The site on archaeal ribonuclease P protein component 4 posed a problem of mixed chemistry. It ran across helices, strands and loops, placing charged side chains beside nonpolar ones, so a binder had to displace water without stranding buried charges. Every binding effect described here is a prediction drawn from modeled structures, with nothing measured.

Target sequence: MPNYKKIAKRIAKSRIHYLFERATKTFPENRELANKYVDLARLYAQRVRIKIPKEWKRRICHKCKKFLYPSVNCRIRMQSRKGKGSHVSITCLDCGNVNRYYIKI

Starting nanobody: DVQLVESGGGLVQPGGSLRLSCAASGRTSSTYAMGWFRQAPGKEREFIGAIFEELNFIYYAVSEKGRFTISRDNSKNTLYLQMNSLRPEDTAVYYCAASRRLIGLERGSPYLYWGQGTLVTVSS

Here is the predicted structure of the unmutated complex.
Amino acid sequence: MPNYKKIAKRIAKSRIHYLFERATKTFPENRELANKYVDLARLYAQRVRIKIPKEWKRRICHKCKKFLYPSVNCRIRMQSRKGKGSHVSITCLDCGNVNRYYIKI
Amino acid sequence: DVQLVESGGGLVQPGGSLRLSCAASGRTSSTYAMGWFRQAPGKEREFIGAIFEELNFIYYAVSEKGRFTISRDNSKNTLYLQMNSLRPEDTAVYYCAASRRLIGLERGSPYLYWGQGTLVTVSS
């Protein structure tokens, strides 16, 4: 018998990726629709109990849950040291939250 | 010390598709972002979109209407621009560029390294 939970998680991961790519392409013309795509991706992840991939999770404000789009509704600052990781802050301009990350190089 | 080479340009009919490639070599670990630009004859250089390498953020010019897709091949240091539903006004020399800065990526000034460009002609 196939493992239906494993299959459902694989399908959900693919759908999550698609929804974030659609949000990225849609945001310049329709922010509200782009945020709906992100909300749906979060719902899929919750329903099948998987984590949103790190590259996409960083595109969501931790406080207001809106999609972060550089140069439009967020500001990115990075401090990088040679041979060391990067400290990144992403300020959401919609709600003011500063979303902080450490990225190893 | 970063070399960028675009390829994939050519002549295509309206409604057609092309995929452009940008091969990066040299000290690519010192770049934080890569972008696609184009310049039509007699016009100013136009930002298309960029990828923020360390965050894997891809974003597009506000004027972009969803016909173009940026992607990357992590194993080959190659940036792609997939162009669909091409129109005569998309005729331009397309450039890839690399930046060591994170601010102002929609402008050309943060980008220190540029390819020589690849010509895309959309004509019936």

Numbering is sequential along each chain and follows no antibody scheme. Each variant was made from, and compared with, the best design so far, called the template.

## Variant 1: L102K

L102K, in the binder's CDR3, was computed to be unfavorable. It replaced a branched hydrocarbon with a flexible cation, but neither the start nor the variant could be placed reliably on the target, so no contact explained the result.

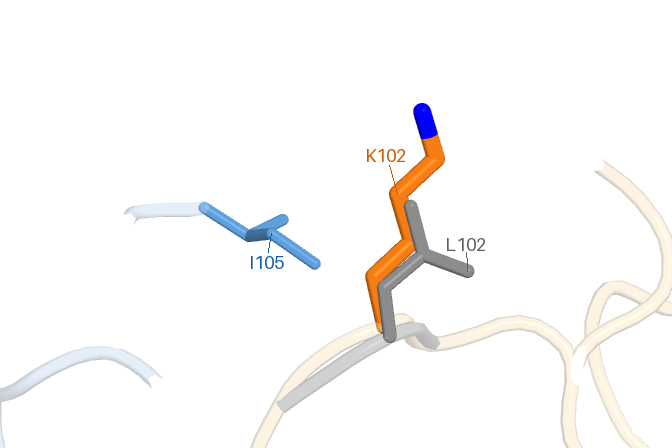
L102K near target I105, with the old binder overlaid on the new pose, the old side chain gray, the new one orange and target residues blue. In every panel, a dashed line is a polar contact in that particular model; some don't hold up in repeat predictions, and the text doesn't count them.

## Variant 2: N56H and E106T

N56H in CDR2 with E106T in CDR3 gave a poorer predicted binder. An amide became a ring and a negative charge disappeared. With the binding mode still undefined, the cost could not be traced to either.

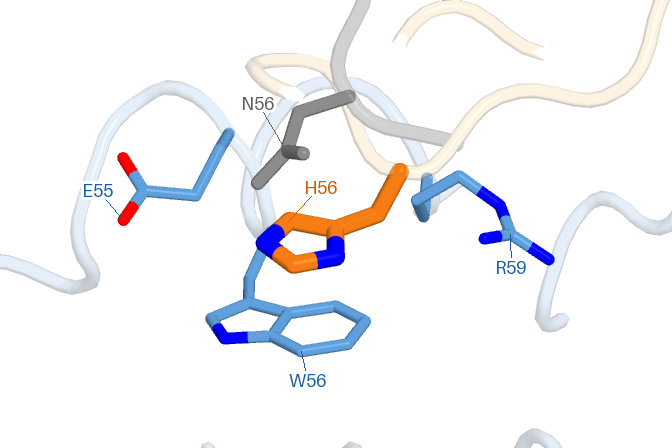
N56H with target E55, W56 and R59.

## Variant 3: E54F and N56D

The CDR2 pair E54F and N56D came out behind in the prediction. In effect it added an aromatic ring and moved a carboxylate two places along the loop, but no dependable complex emerged to show why that mattered.

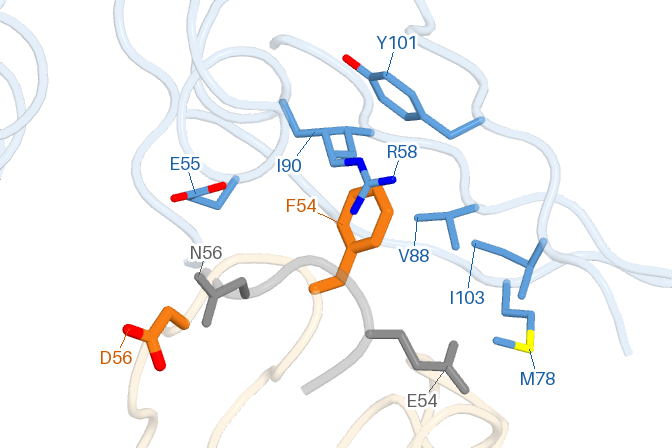
E54F and N56D among target residues including E55, R58, M78 and I103.

## Variant 4: Y32Q and L55N

Together, Y32Q in CDR1 and L55N in CDR2 were expected to hurt. Both traded nonpolar surface for an amide, perhaps leaving less to bury, although the placement was too uncertain to check.

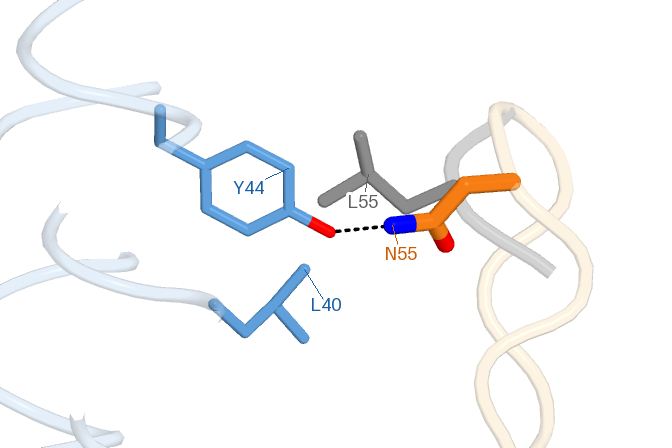
L55N near target L40 and Y44, with the old binder overlaid on the new pose.

## Variant 5: Y59H

Y59H in CDR2 left predicted binding about the same. Exchanging a phenol for a smaller imidazole did not settle the nanobody's position, and the start remained the template.

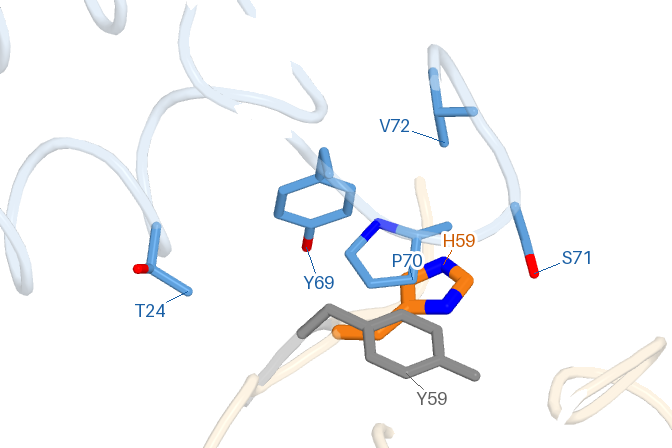
Y59H with target T24, Y69, P70, S71 and V72.

## Variant 6: F57Q and I58H

Combining F57Q and I58H was computed to be unfavorable. Two adjacent hydrophobic residues of CDR2 became polar, and again there were no trustworthy contacts to interpret.

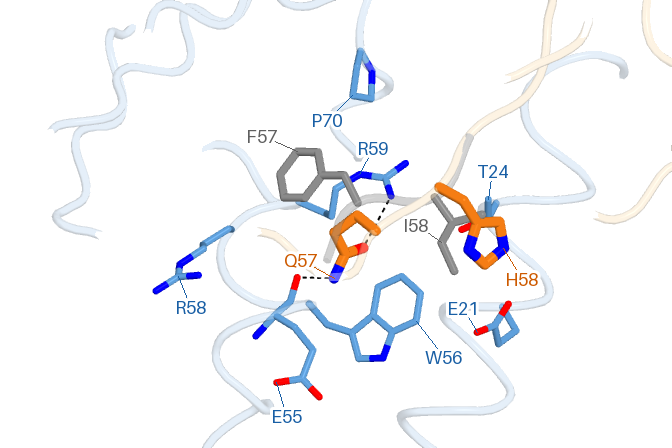
F57Q and I58H near target T24, R58, R59 and P70.

## Variant 7: I58T and I103D

I58T in CDR2 with I103D in CDR3 made a far better predicted binder, which became the template. The nanobody now adopted a defined pose, in which its T58 formed a backbone hydrogen bond with target R59 and its D103 only grazed target I76.

Neither side chain made a contact that accounted for so large a gain. Possibly one or both isoleucines had suited this pose poorly, but the changes were never separated.

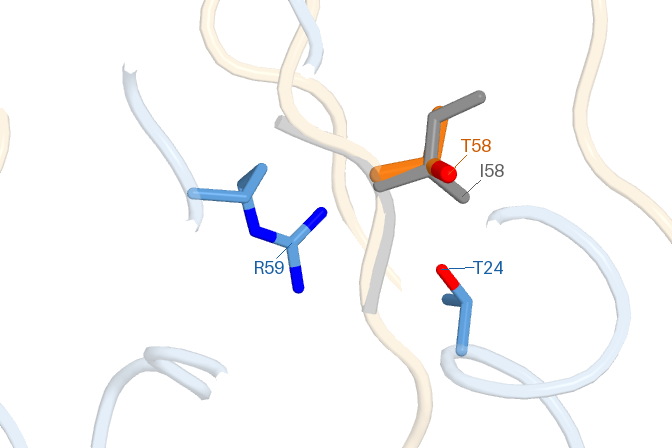
I58T with target T24 and R59.

## Variant 8: S99D

S99D, at the base of CDR3, came out far behind in the prediction. Binder S99 had made no persistent contact with the target, yet aspartate there cost the complex its defined pose. The effect may have been indirect, with the new charge disturbing the loop.

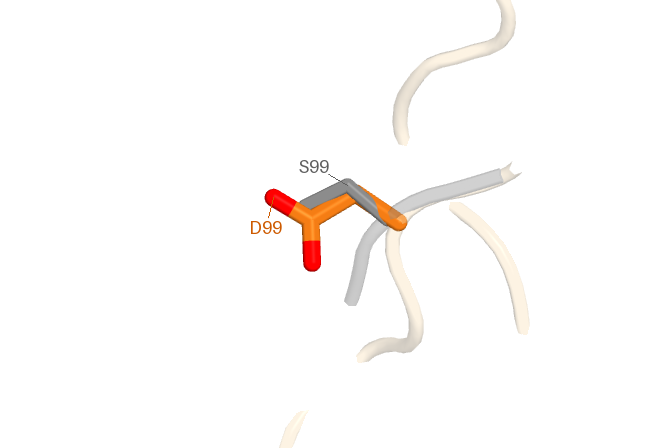
S99D overlaid on the template's pose, with no target residue near enough to draw.

## Variant 9: T31S and E53P

With T31S in CDR1 and E53P in CDR2, the nanobody was a poorer predicted binder. Neither original residue had steadily engaged the target; afterward, binder S31 merely brushed target M78 and P53 still had no regular partner. Binder F57 gained packing against target P70, while binder L102 lost target V88. Proline's restricted backbone might have reshaped the loop, though the contacts gave no clear cause.

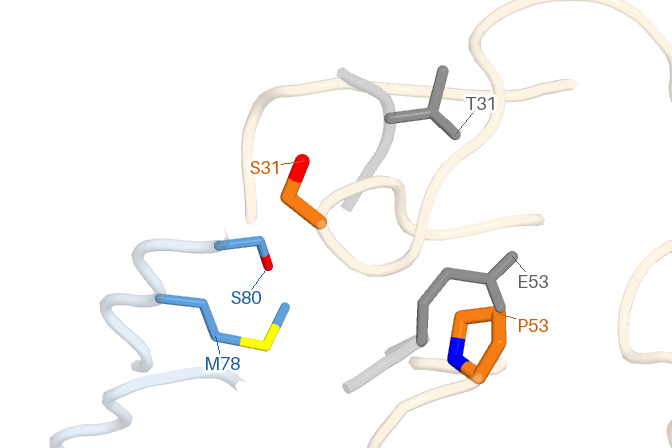
T31S and E53P near target M78 and S80, with the old binder overlaid on the new pose.

## Variant 10: E54F and L102P

E54F with L102P was computed to be roughly neutral and was not kept. Binder E54 had rested against target I103, whereas F54 also reached target R58, V88 and Y101 and made a backbone hydrogen bond with R58. Binder P102 retained target M78 and V88 but gave up I76.

The pose shifted, giving binder Y32 and L55 new contacts while separating binder F52 from target P70 and binder F57 from target R58 and I76. Gains and losses apparently canceled.

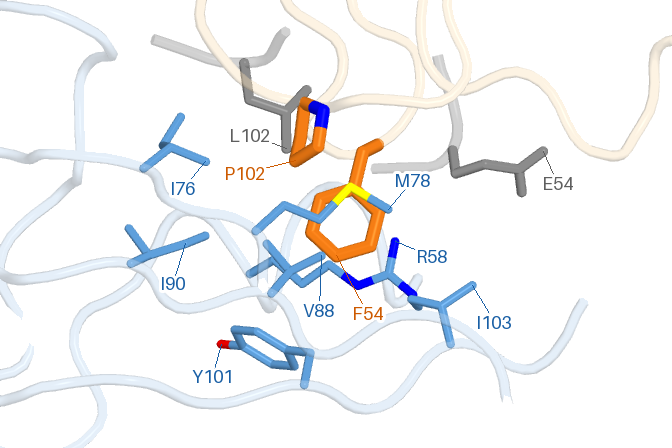
E54F and L102P with target R58, I76, M78, V88, I90, Y101 and I103.

## Variant 11: L55N

On its own, L55N was expected to hurt badly. Binder L55 had lain against target I103, and with asparagine the complex lost its defined arrangement. Since the two side chains are similar in size, the likely requirement here was nonpolar character: an amide is costly to bury without hydrogen-bond partners.

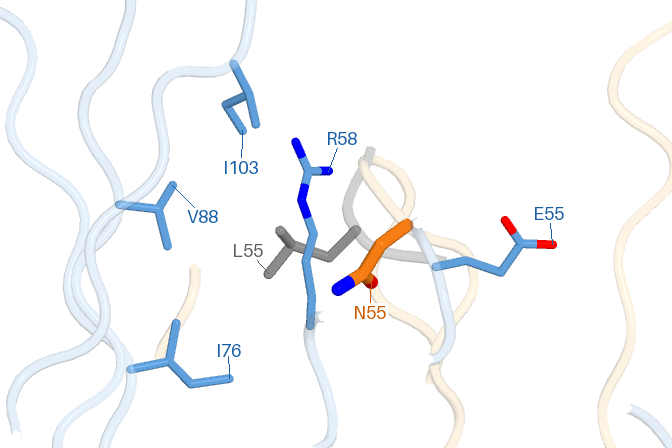
L55N overlaid on the template's pose, near target E55, R58, I76, V88 and I103.

## Variant 12: E54Q and F57D

E54Q plus F57D was computed to be strongly unfavorable, and no reliable pose remained. In the template, binder E54 touched target I103, while binder F57 sat among target R58, R59, I76 and I90. Nearby arginines might seem to invite an aspartate, but it could hardly replace a ring against two isoleucines. That was the likelier problem, although E54Q could have contributed.

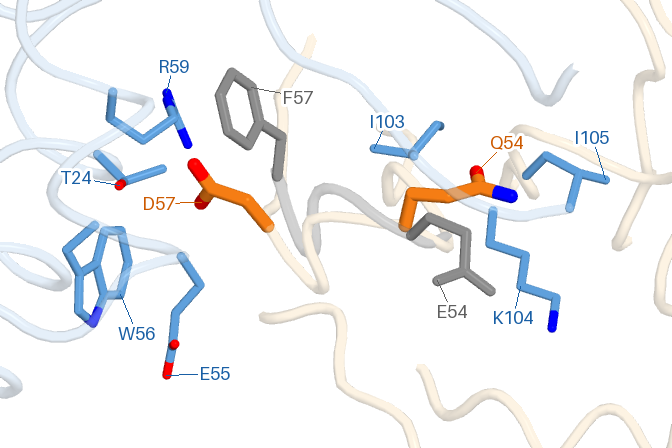
F57D and E54Q overlaid on the template's pose, near target E55, R59 and I103.

## Variant 13: F57R and D103N

F57R and D103N produced a much poorer predicted binder that could no longer be placed with confidence. Binder D103 had only skimmed target I76, so suspicion fell more on F57R, which removed the packed ring and brought positive charge toward target R58 and R59. The pairing left that inference unproven.

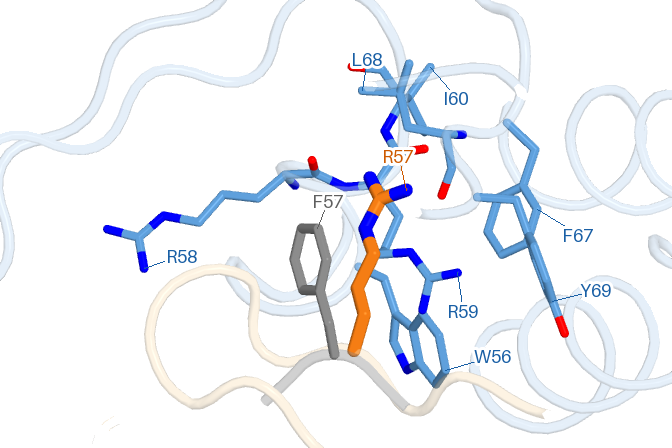
F57R overlaid on the template's pose, near target R58, R59, L68 and Y69.

## Variant 14: L102W

L102W in CDR3 came out ahead in the prediction and was carried forward. Leucine had contacted target I76, M78 and V88. Tryptophan lay along target I76, R77 and M78 and hydrogen-bonded to the I76 backbone. An indole offers both a broad face and an NH donor, which plausibly suited this strand.

Elsewhere, binder E54 and E106 gained hydrogen bonds to target S86 and S71, respectively, and binder L55 reached target V88.

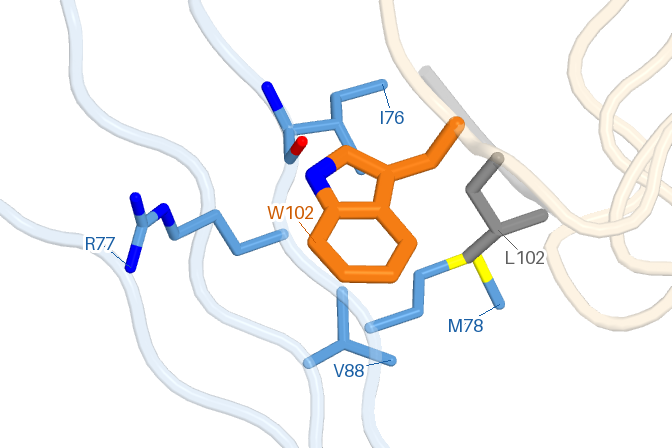
L102W with target I76, R77, M78 and V88.

## Variant 15: F57W and Y59F

The CDR2 changes F57W and Y59F were expected to help, and both entered the template. Binder W57 preserved the phenylalanine's contacts with target R58, R59, I76 and I90, extended to L68 and P70, and hydrogen-bonded to the backbone of target E55. Binder F59 lay against target Y69 and P70 just as tyrosine had, and framework G66 gained a backbone hydrogen bond with target K25. The new contacts pointed toward the larger ring at 57, but no variant isolated it.

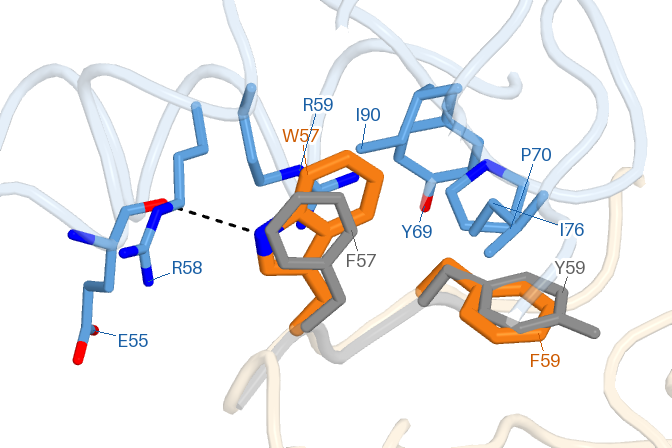
F57W and Y59F with target E55, R58, R59, Y69, P70, I76 and I90.

## Variant 16: F59R and W102Y

F59R with W102Y was computed to be unfavorable. Binder R59 kept the packing against target Y69 and P70 and even added a hydrogen bond to the P70 backbone. Binder Y102 held target I76 and M78 but lost R77 and the bond to the I76 backbone.

Binder V62 gained target P28, while binder Y32 and G66 lost their links to target M78 and K25. The phenol may have been an incomplete substitute for indole, though losing the ring at 59 could also have mattered.

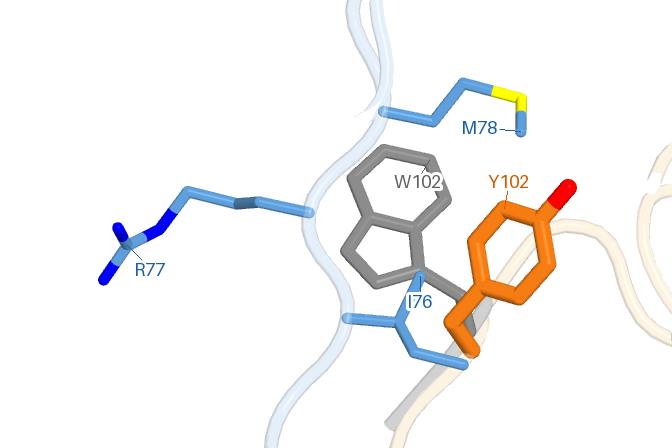
W102Y with target I76, R77 and M78.

## Variant 17: F52M and T58N

F52M and T58N in CDR2 made little difference to predicted binding, so the template stood. Binder M52 covered target P70 and I76 as phenylalanine had, and N58 kept the backbone hydrogen bond with target R59. In the framework, V62 gained target P28 and Y60 lost target K25. Both replacements seemed able to do the existing job.

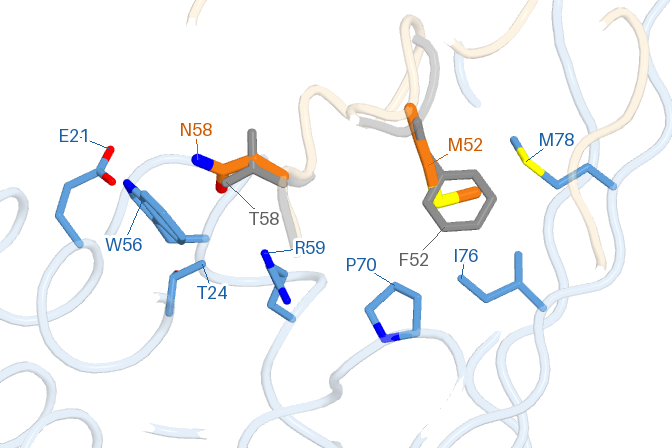
F52M and T58N near target T24, R59, P70 and I76.

## Variant 18: F52I and E54I

F52I together with E54I gave a better predicted binder and a new template. Binder I52 kept target P70 but released I76. Binder I54 gave up the glutamate's hydrogen bond to target S86, retained M78 and I103, and added I105. Binder L55 gained target M78 and I90, while binder Y32 lost M78.

Removing a carboxylate from nonpolar surroundings may have outweighed the lost bond, and the smaller residue at 52 may have let the loop repack. Their shares were unresolved.

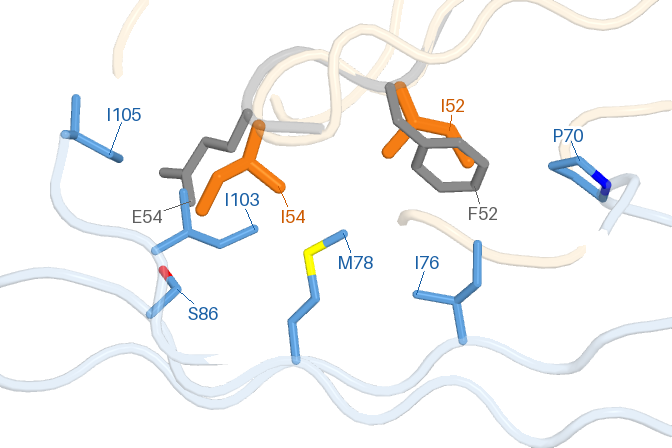
E54I and F52I with target P70, I76, M78, S86, I103 and I105.

## Variant 19: Y32H and I54L

Y32H with I54L came out about level in the prediction and was not adopted. Binder Y32 had only a glancing contact with target S80, and H32 had none that persisted. Binder L54 kept target M78 and I103 without I105, and binder L55 lost target I90. Either branched hydrocarbon appeared adequate at 54.

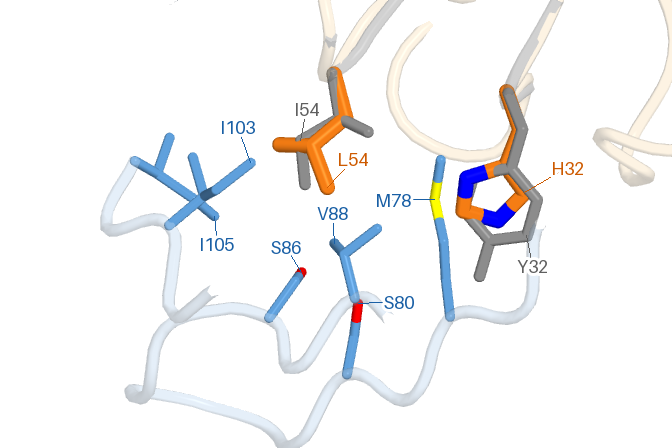
I54L and Y32H with target M78, S80, S86, V88, I103 and I105.

## The overall best and the target's preferences

Variant 18 was the best design, a far better predicted binder than the start, with a confidently modeled interface. It carried F52I, E54I, F57W, I58T, Y59F, L102W and I103D.

Its sequence: DVQLVESGGGLVQPGGSLRLSCAASGRTSSTYAMGWFRQAPGKEREFIGAIIEILNWTFYAVSEKGRFTISRDNSKNTLYLQMNSLRPEDTAVYYCAASRRWDGLERGSPYLYWGQGTLVTVSS

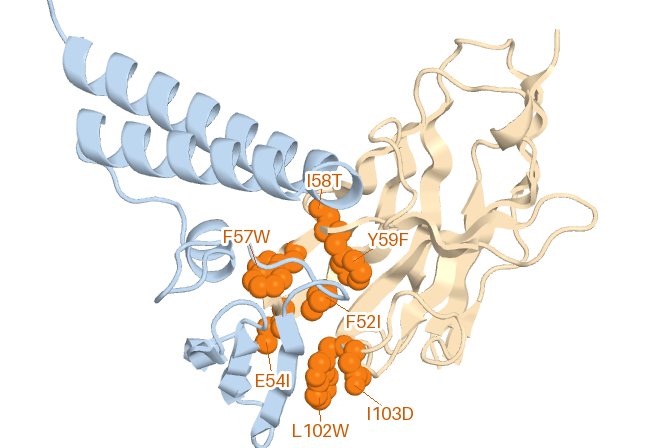
The whole final complex, with the target pale blue, the binder pale orange and side chains that differ from the start as orange spheres.

The predictions favored an interface carried by CDR2 and CDR3 position 102. They preferred tryptophan at binder 57 and 102, each combining broad packing with a hydrogen bond to the target backbone. Nonpolar residues at binder 54 and 55 suited the patch formed by target I76, M78, I90 and I103, while a hydrophobic residue at binder 52 and an aromatic one at 59 covered target P70.

Around this core, binder N56 hydrogen-bonded to target E55, and framework Y60, K65, G66 and T69 met the helical region bearing target T24, K25 and E29. Small polar residues were favored over isoleucine at binder 58 and 103, at least as a pair.

The predictions argued against an amide at binder 55 and aspartate at 99 and, on the less direct evidence of paired changes, against either charge at 57 and proline at 53. Despite the target's many basic residues, they favored a nonpolar center anchored by hydrogen bonds to its backbone.